# Tuning a minibinder for the delta subunit of ATP synthase

The surface in question is a helical face of ATP synthase subunit delta from Pseudomonadota. Aromatic rings and small hydrophobic side chains form its middle, with polar and charged groups around the rim. A 76-residue minibinder covers it, and we follow that binder one edit at a time. Nothing here has been tested at the bench: the structures and all effects on binding are a model's predictions.

Target sequence: MQEKLTIARPYALAAFSFAEEAGDVSAWSAMLDALASAVANPDLMLLISHPRISHSQLLELLREILGIHLNDQRTNFIGALLDAERLVLAPEILVLFERSRAAAEGAADVRVETAFEISAAEQDRIGSAVSTRIGKACEVTTAVTPDLLGGAVIKVGDSVIDISLRGRLRALEKQLL

Starting binder: MAFLFKLEDLSDLDPEERITFFQVIFAILAASGASGSRYRAVRDRVYAVLKELDSDDNEEVLEEAEEAFEEAWERR

Co-folded model of the target and the binder:
């Protein structure tokens, strides 16, 4: 299981690199999903392992099965899998491809520090507001930091939004110089 | 500046994974009818990234990547 994901990793990264550069990540995802479904078929697996069936014949069969999911680039990707005898790893490649897709388009990690514990509803509202501002879904974590005195500090990567009472007092102290 | 890959994509890969990654990259390029200038740009990017990673294993990876490039080009 772990070993299969390690072997699959360079294939998934290469596929995602092309998908991202061409702007057709959805098309690659659909192809990999169809390929993973095809290799889960025990009848196809007997053909893949058959000593008298050539890689050219297998590739033509896969062209018929996958149809519109293939273009010249995706066909050559499958050819590379066949040449390496790693077509069976298509499910693992799909998993890793979808992880890369999720990381590129998916939830930002958002840490919210508050002086007092906040409700799930308040957490959801903060997540929605941040998600709208940055254009991504957010995965929110919270921590209670009583020395904020009130309000919140919201951290998104390197960005910090400090609307705590502590932060307001520090800003006022600067202005009294 | 659309690149097929970044330094951080490769930094976690071991040398064998890097070789496989470049073999697949060049196989896909061979199918696309890419111009000779695009092939050279991708090759130069491979060399630049491997130099920036700076490990003893990168010379072997570079040699294998060059072989993969030439093989893919000939298959066009």
């Amino acid at each position: 299981m772990q070993e299969k994901l390690t072997i699959a990793r360079p294939y998934a990264l290469a596929a995602f690199s092309f998908a991202e550069e061409a702007g057709d990540v959805s098309a690659w995802s659909a192809m990999l999903d169809a390929l993973a479904s095809a290799v889960a078929n025990p009848d196809l697996m007997l053909l893949i392992s058959h000593p008298r069936i050539s890689h050219s014949q297998l590739l033509e069969l896969l062209r018929e099965i996958l149809g519109i999911h293939l273009n010249d680039q995706r066909t050559n990707f499958i050819g590379a899998l066949l040449d390496a005898e790693r077509l069976v790893l298509a499910p693992e490649i799909l998993v890793l491809f979808e992880r890369s897709r999720a990381a590129a388009e998916g939830a930002a990690d958002v840490r919210v520090e508050t002086a007092f514990e906040i409700s799930a509803a308040e957490q959801d509202r903060i997540g929605s507001a941040v998600s709208t501002r940055i254009g991504k879904a957010c995965e929110v974590t919270t921590a209670v930091t009583p020395d904020l005195l009130g309000g919140a500090v919201i951290k998104v990567g390197d960005s910090v939004i400090d609307i705590s009472l502590r932060g307001r007092l520090r800003a006022l102290e600067k202005q009294l110089l | 500046m659309a690149f097929l890959f970044k330094l951080e994509d490769l930094s976690d890969l071991d040398p064998e994974e890097r070789i496989t990654f470049f073999q697949v990259i060049f196989a896909i390029l061979a199918a696309s009818g890419a111009s000779g200038s695009r092939y050279r740009a991708v090759r130069d990017r491979v060399y630049a990234v491997l130099k920036e990673l700076d490990s003893d294993d990168n010379e072997e990876v570079l040699e294998e990547a060059e072989e993969a490039f030439e093989e893919a080009w000939e298959r066009r």

The binder's second helix lies across the target's Pro10, Tyr11, Leu13, Ala14, Phe18 and Phe77, reaching Gln73 and Asn76 at its far end. Loop residues earlier in the binder meet the target's Arg9, Leu13 and Ser17, while the third helix reaches its Glu21.

Each variant is compared with the reference, the best design so far. Headings give positions in the binder.

## Valine in place of Ile28

With valine in place of Ile28, the variant outperforms the starting design in silico. Isoleucine, in the second helix, rests against the target's Phe18, Gln73 and Phe77. Valine, also branched but one carbon smaller, keeps both aromatic partners and trades Gln73 for Asn76.

Its neighbours adjust too. The hydrogen bond to the target's Asn76 passes from the backbone of Ala27 to Ser32, while Ala31 lets go of the target's Asp72 and Ser32 leaves Gln73. The smaller side chain may let this end of the helix settle more comfortably. Val28 becomes part of the reference.

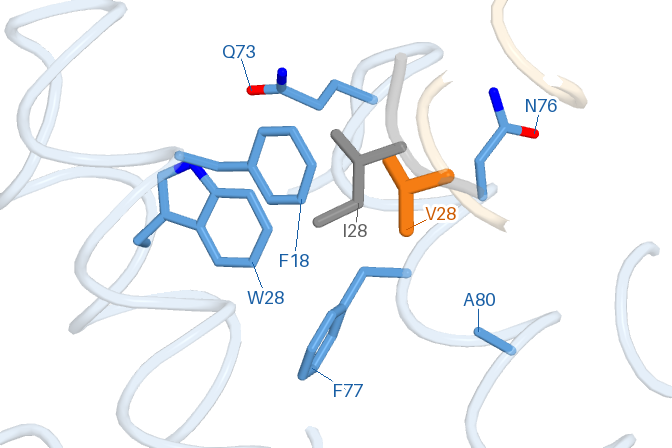
Valine (new, orange) in place of Ile28 (old, gray), with the target's Phe18, Gln73, Asn76 and Phe77 in blue. The close-ups each come from a single predicted structure, whose polar contacts are dashed; the text follows the consensus of the predictions, so the two can differ.

## Alanine in place of Leu13

Predicted affinity decreases sharply with alanine in place of Leu13. From its loop, the binder's leucine leans on the target's Arg9 and on the target's own Leu13. Alanine makes no lasting contact, and the backbone hydrogen bond from neighbouring Asp12 to the target's Arg9 also disappears. Leucine probably both covers a hydrophobic patch and holds the loop in position, so it stays.

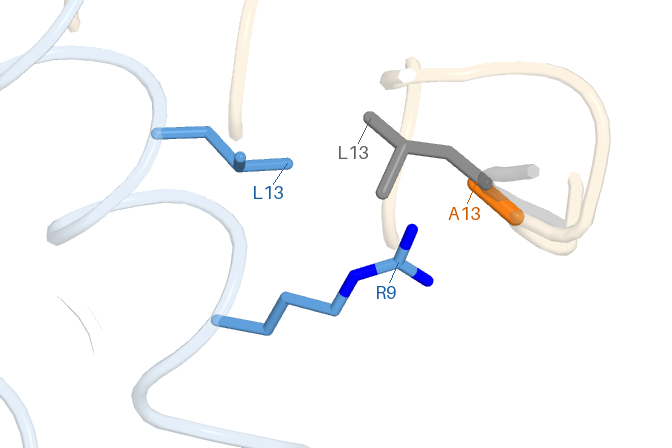
Alanine in place of the binder's Leu13, beside the target's Arg9 and Leu13.

## Asparagine in place of Phe21

Asparagine in place of Phe21 is far inferior by the score. The phenylalanine projects from the second helix onto the target's Leu13 and Ala14. With asparagine, the model cannot place the binder reliably, so there are no new contacts to interpret. A small polar amide is presumably a poor substitute for a broad ring on this nonpolar surface.

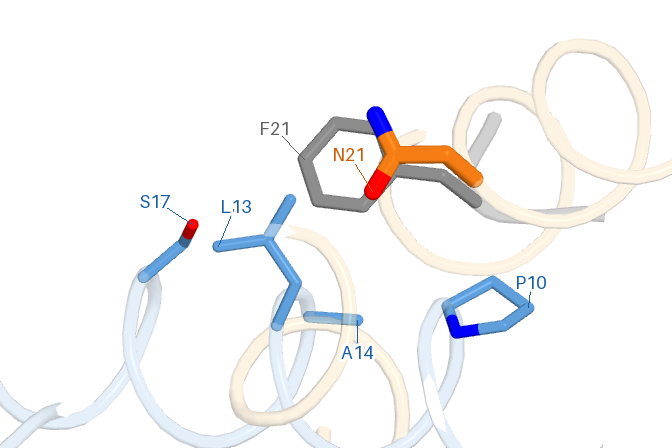
Asparagine in place of Phe21, laid onto the reference pose near the target's Pro10, Leu13, Ala14 and Ser17.

## Asparagine in place of Asp9

The variant with asparagine in place of Asp9 underperforms badly in silico. Aspartate, in the first helix, only grazes the target's Leu13, and asparagine sits against it more fully. These contacts do not explain the loss. The edit removes a negative charge, which might matter to the binder's own structure or to longer-range attraction, but that is conjecture.

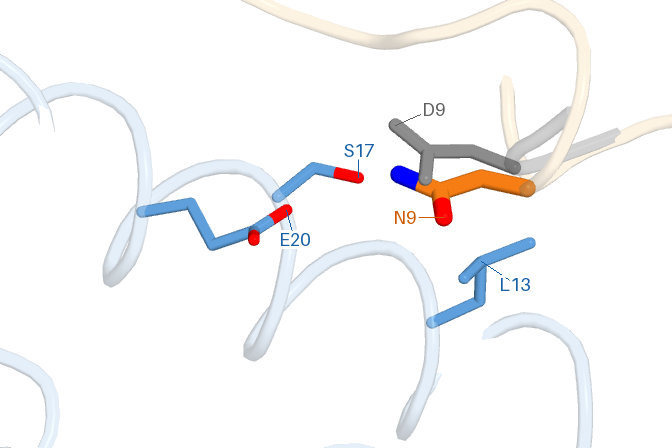
Asparagine in place of Asp9, with the old binder laid onto the new pose by the target's Leu13, Ser17 and Glu20.

## Tyrosine in place of Leu13

Tyrosine in place of Leu13 brings a large decrease in predicted affinity. Where leucine nestles against the target's Arg9 and Leu13, the tyrosine variant yields no trustworthy docking arrangement. Taken with the alanine result, this suggests a site particular about size and shape: a methyl group falls short, and a rigid, hydroxyl-tipped ring may not fit.

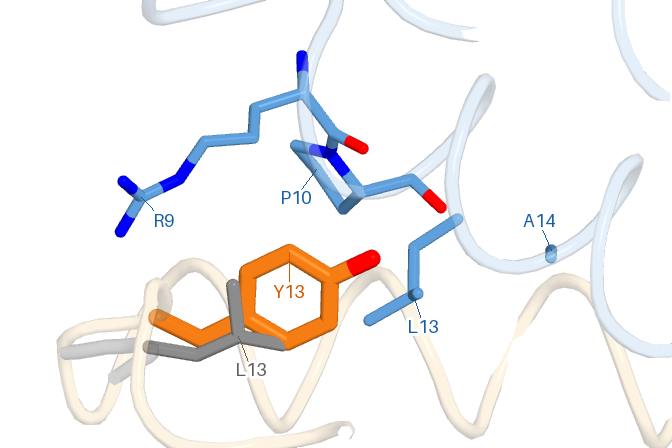
Tyrosine in place of the binder's Leu13, laid onto the reference pose near the target's Arg9, Pro10, Leu13 and Ala14.

## Glycine in place of Ala31

Glycine in place of Ala31 is far superior by the score. Alanine, late in the second helix, touches the target's Asn76, whereas glycine forms a backbone hydrogen bond with it. Elsewhere, the binder's Val28 picks up the target's Gln73, and Leu4 adds packing against the target's Ser17.

Glycine usually costs a helix some stability, but here dropping the methyl group seems to let the backbone approach a polar partner. Gly31 joins Val28 in the reference.

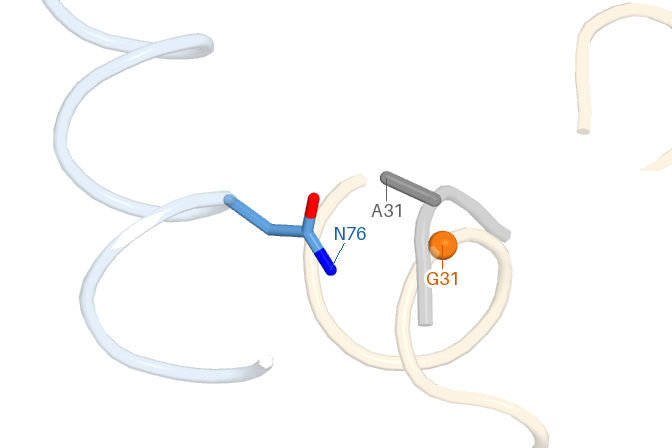
Glycine in place of Ala31, next to the target's Asn76.

## Tyrosine in place of Phe21

With tyrosine in place of Phe21, predicted affinity decreases steeply. The ring still lies on the target's Leu13 and Ala14, and its hydroxyl even adds a hydrogen bond to the target's Ser17, so the contacts alone do not account for the drop. One possibility is that the bond fails to repay the cost of taking the hydroxyl out of water. Both polar replacements at this position fare much worse than phenylalanine.

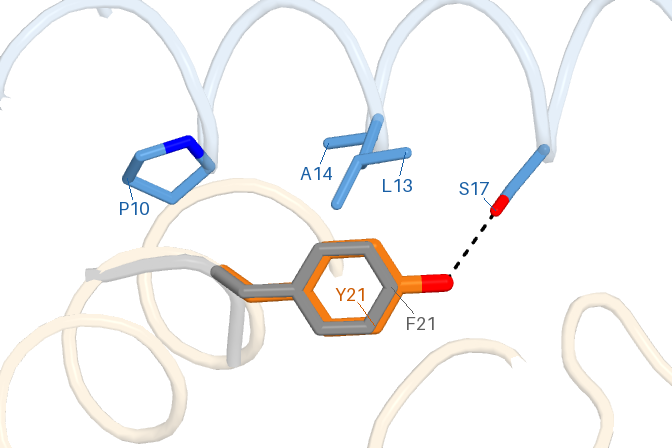
Tyrosine in place of Phe21, among the target's Pro10, Leu13, Ala14 and Ser17.

## Lysine in place of Ile25

Lysine in place of Ile25 underperforms by a wide margin in silico. Isoleucine, in the middle of the second helix, covers the target's Ala14 and Phe18. Lysine keeps Phe18 and hydrogen-bonds to Ser17, but abandons Ala14. The binder's Leu4 also loses its packing against the target's Ser17, Phe18 and Glu21. A long, charged side chain appears to disrupt this hydrophobic cluster.

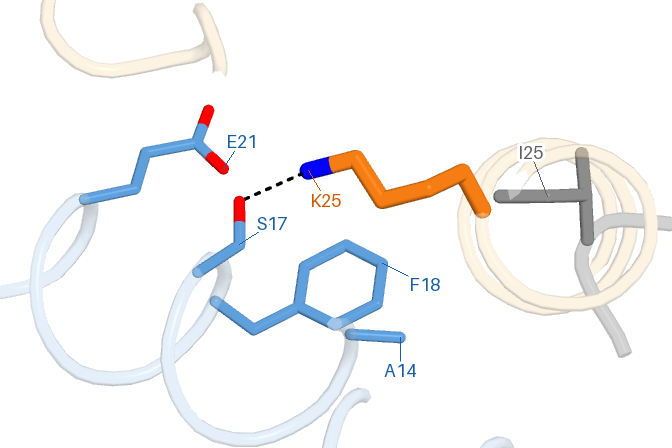
Lysine in place of Ile25, with the target's Ala14, Ser17, Phe18 and Glu21.

## Glycine in place of Leu4

Glycine in place of Leu4 leaves predicted affinity essentially unchanged. This loop position keeps its backbone hydrogen bond to the target's Ser17, which needs no side chain. Leucine's packing against the target's Ser17, Phe18 and Glu21 is gone, but the binder's Phe3 takes over those same partners, probably offsetting the loss. With nothing gained, the reference retains Leu4.

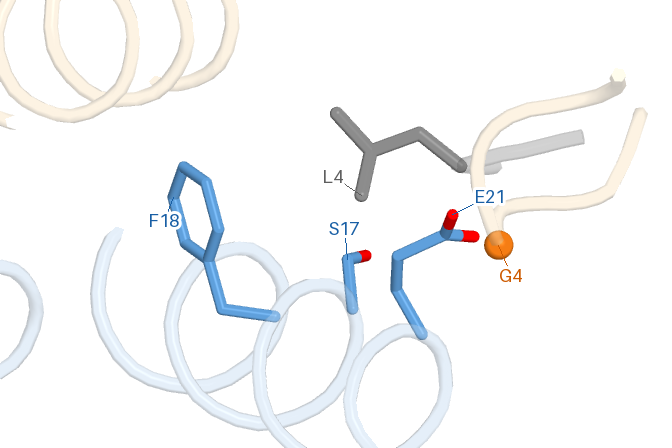
Glycine in place of Leu4, facing the target's Ser17, Phe18 and Glu21.

## Tyrosine in place of Gly31

By the score, tyrosine in place of Gly31 is greatly inferior. It lies against the target's Asn76 without glycine's backbone hydrogen bond, and the binder's Val28 loses touch with the target's Gln73. Alanine lacks these same features, which supports the idea that a side chain here holds the helix away from the target.

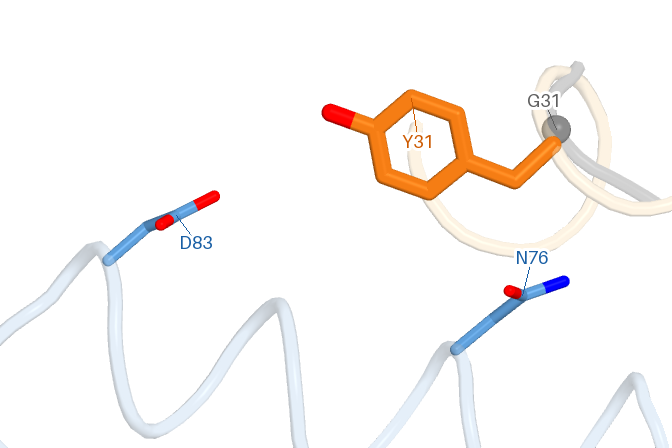
Tyrosine in place of Gly31, with the old binder laid onto the new pose near the target's Asn76 and Asp83.

## Glutamate in place of Arg38

A large fall in predicted affinity follows from glutamate in place of Arg38. Arginine reaches from the third helix to form a salt bridge with the target's Glu21, while glutamate finds no stable partner. Reversing the charge removes an attraction and probably adds repulsion, though this variant cannot separate the two effects.

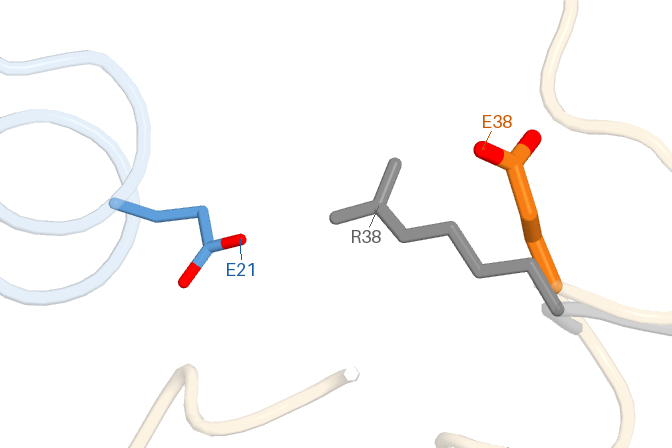
Glutamate in place of Arg38, opposite the target's Glu21.

## Tyrosine in place of Leu29

Tyrosine in place of Leu29 underperforms the reference in silico. Both side chains extend from the second helix to the target's Phe18, and tyrosine adds a hydrogen bond to the target's Glu21. No lost contact explains the result. The ring may fit less well, or its hydroxyl may compete with the binder's Arg38 for that carboxylate.

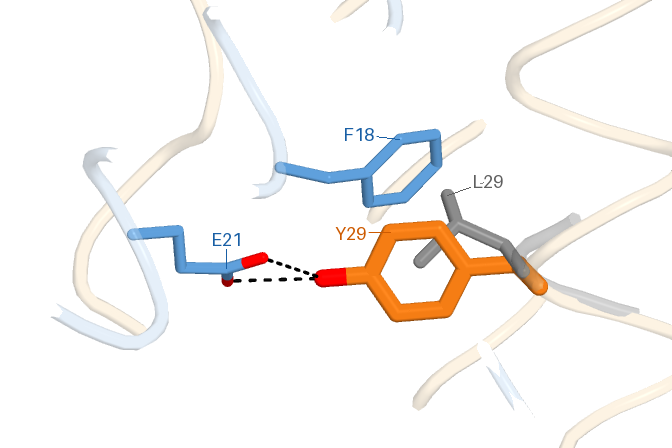
Tyrosine in place of Leu29, beside the target's Phe18 and Glu21.

## Valine in place of Ser32

Predicted affinity decreases with valine in place of Ser32. Serine, at the far end of the second helix, hydrogen-bonds to the target's Asn76. Valine has no hydroxyl and instead rests against the target's Asp72 and Gln73. The binder's Gly31 also loses its bond to Asn76, and Leu29 comes off the target's Phe18. A branched hydrophobic group on this polar rim seems to unseat the surrounding turn.

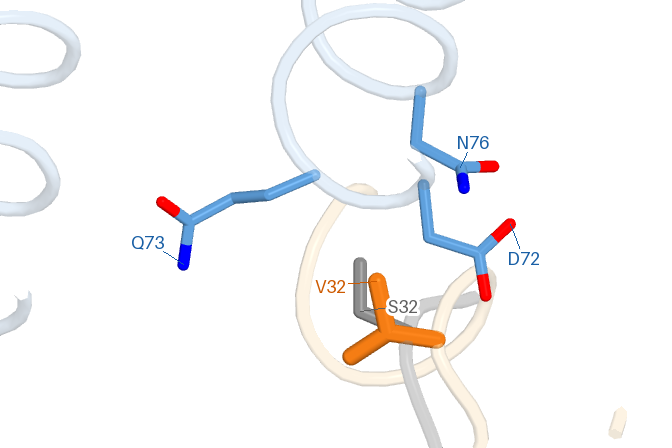
Valine in place of Ser32, near the target's Asp72, Gln73 and Asn76.

## Alanine in place of Glu17

Alanine in place of Glu17 proves markedly inferior by the score. Glutamate, early in the second helix, forms a salt bridge with the target's Arg9 and touches its Pro10. Alanine keeps only the proline contact. The edit removes both a specific ion pair and a negative charge near the arginine, and either could be responsible.

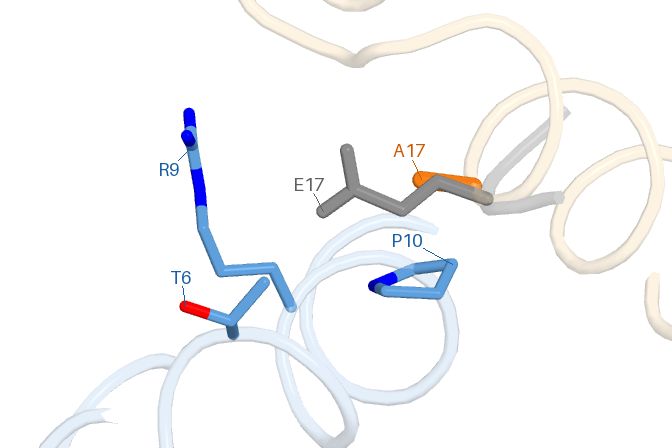
Alanine in place of Glu17, with the target's Thr6, Arg9 and Pro10.

## Aspartate in place of Glu17

With aspartate in place of Glu17, the variant performs about level with the reference in silico. Like alanine, the shorter acid keeps the target's Pro10 and loses the salt bridge to Arg9. That bridge alone therefore cannot explain alanine's large penalty. More likely, what counts is a negative charge in this neighbourhood, even without direct pairing. The reference keeps Glu17.

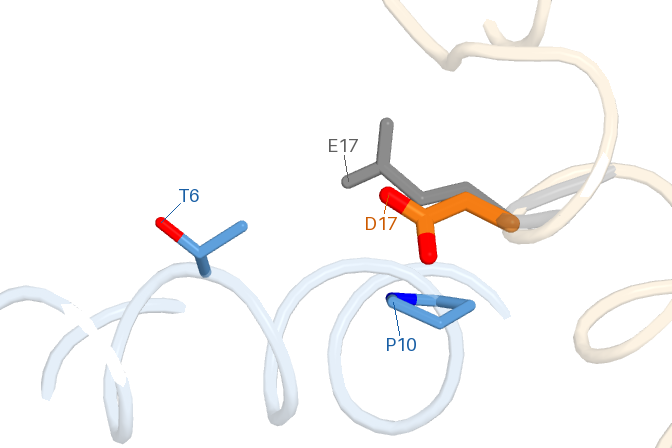
Aspartate in place of Glu17, with the old binder laid onto the new pose by the target's Thr6 and Pro10.

## What the predictions favor

The best design carries valine in place of Ile28 and glycine in place of Ala31. It far outperforms the starting binder in silico, and its interface is predicted with confidence.

Its sequence: MAFLFKLEDLSDLDPEERITFFQVIFAVLAGSGASGSRYRAVRDRVYAVLKELDSDDNEEVLEEAEEAFEEAWERR

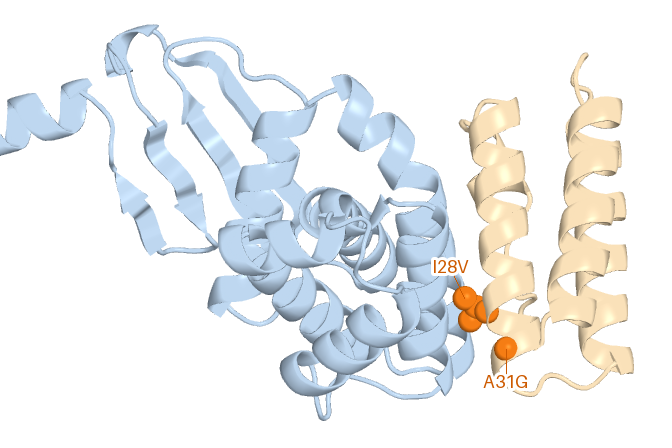
The final complex, with the target in pale blue, the binder in pale orange and the changed side chains as orange spheres.

Across the centre of this target, the predictions favor well-fitted nonpolar side chains. The binder's Leu13 and Phe21 cover the target's Leu13, while Ile25, Val28 and Leu29 gather around the target's Phe18. The binder's Thr20 and Val24 also contact this face but remain untested. Its Leu4 is more forgiving, apparently because Phe3 can stand in.

Near the target's Asn76, they favor small residues that allow hydrogen bonds: glycine at binder position 31 and serine at 32. Around the rim, they favor arginine at binder position 38, opposite the target's Glu21, and either acid at 17, near the target's Arg9. The binder's Asp9 is also worth keeping, though the reason is unclear.

The predictions argue against shrinking or enlarging the binder's Leu13, adding bulk at 31 or 32, and removing or reversing those charges. They also discourage polar groups in the hydrophobic centre: tyrosine at 21 or 29 and lysine at 25 each gain a hydrogen bond, yet each lowers predicted affinity.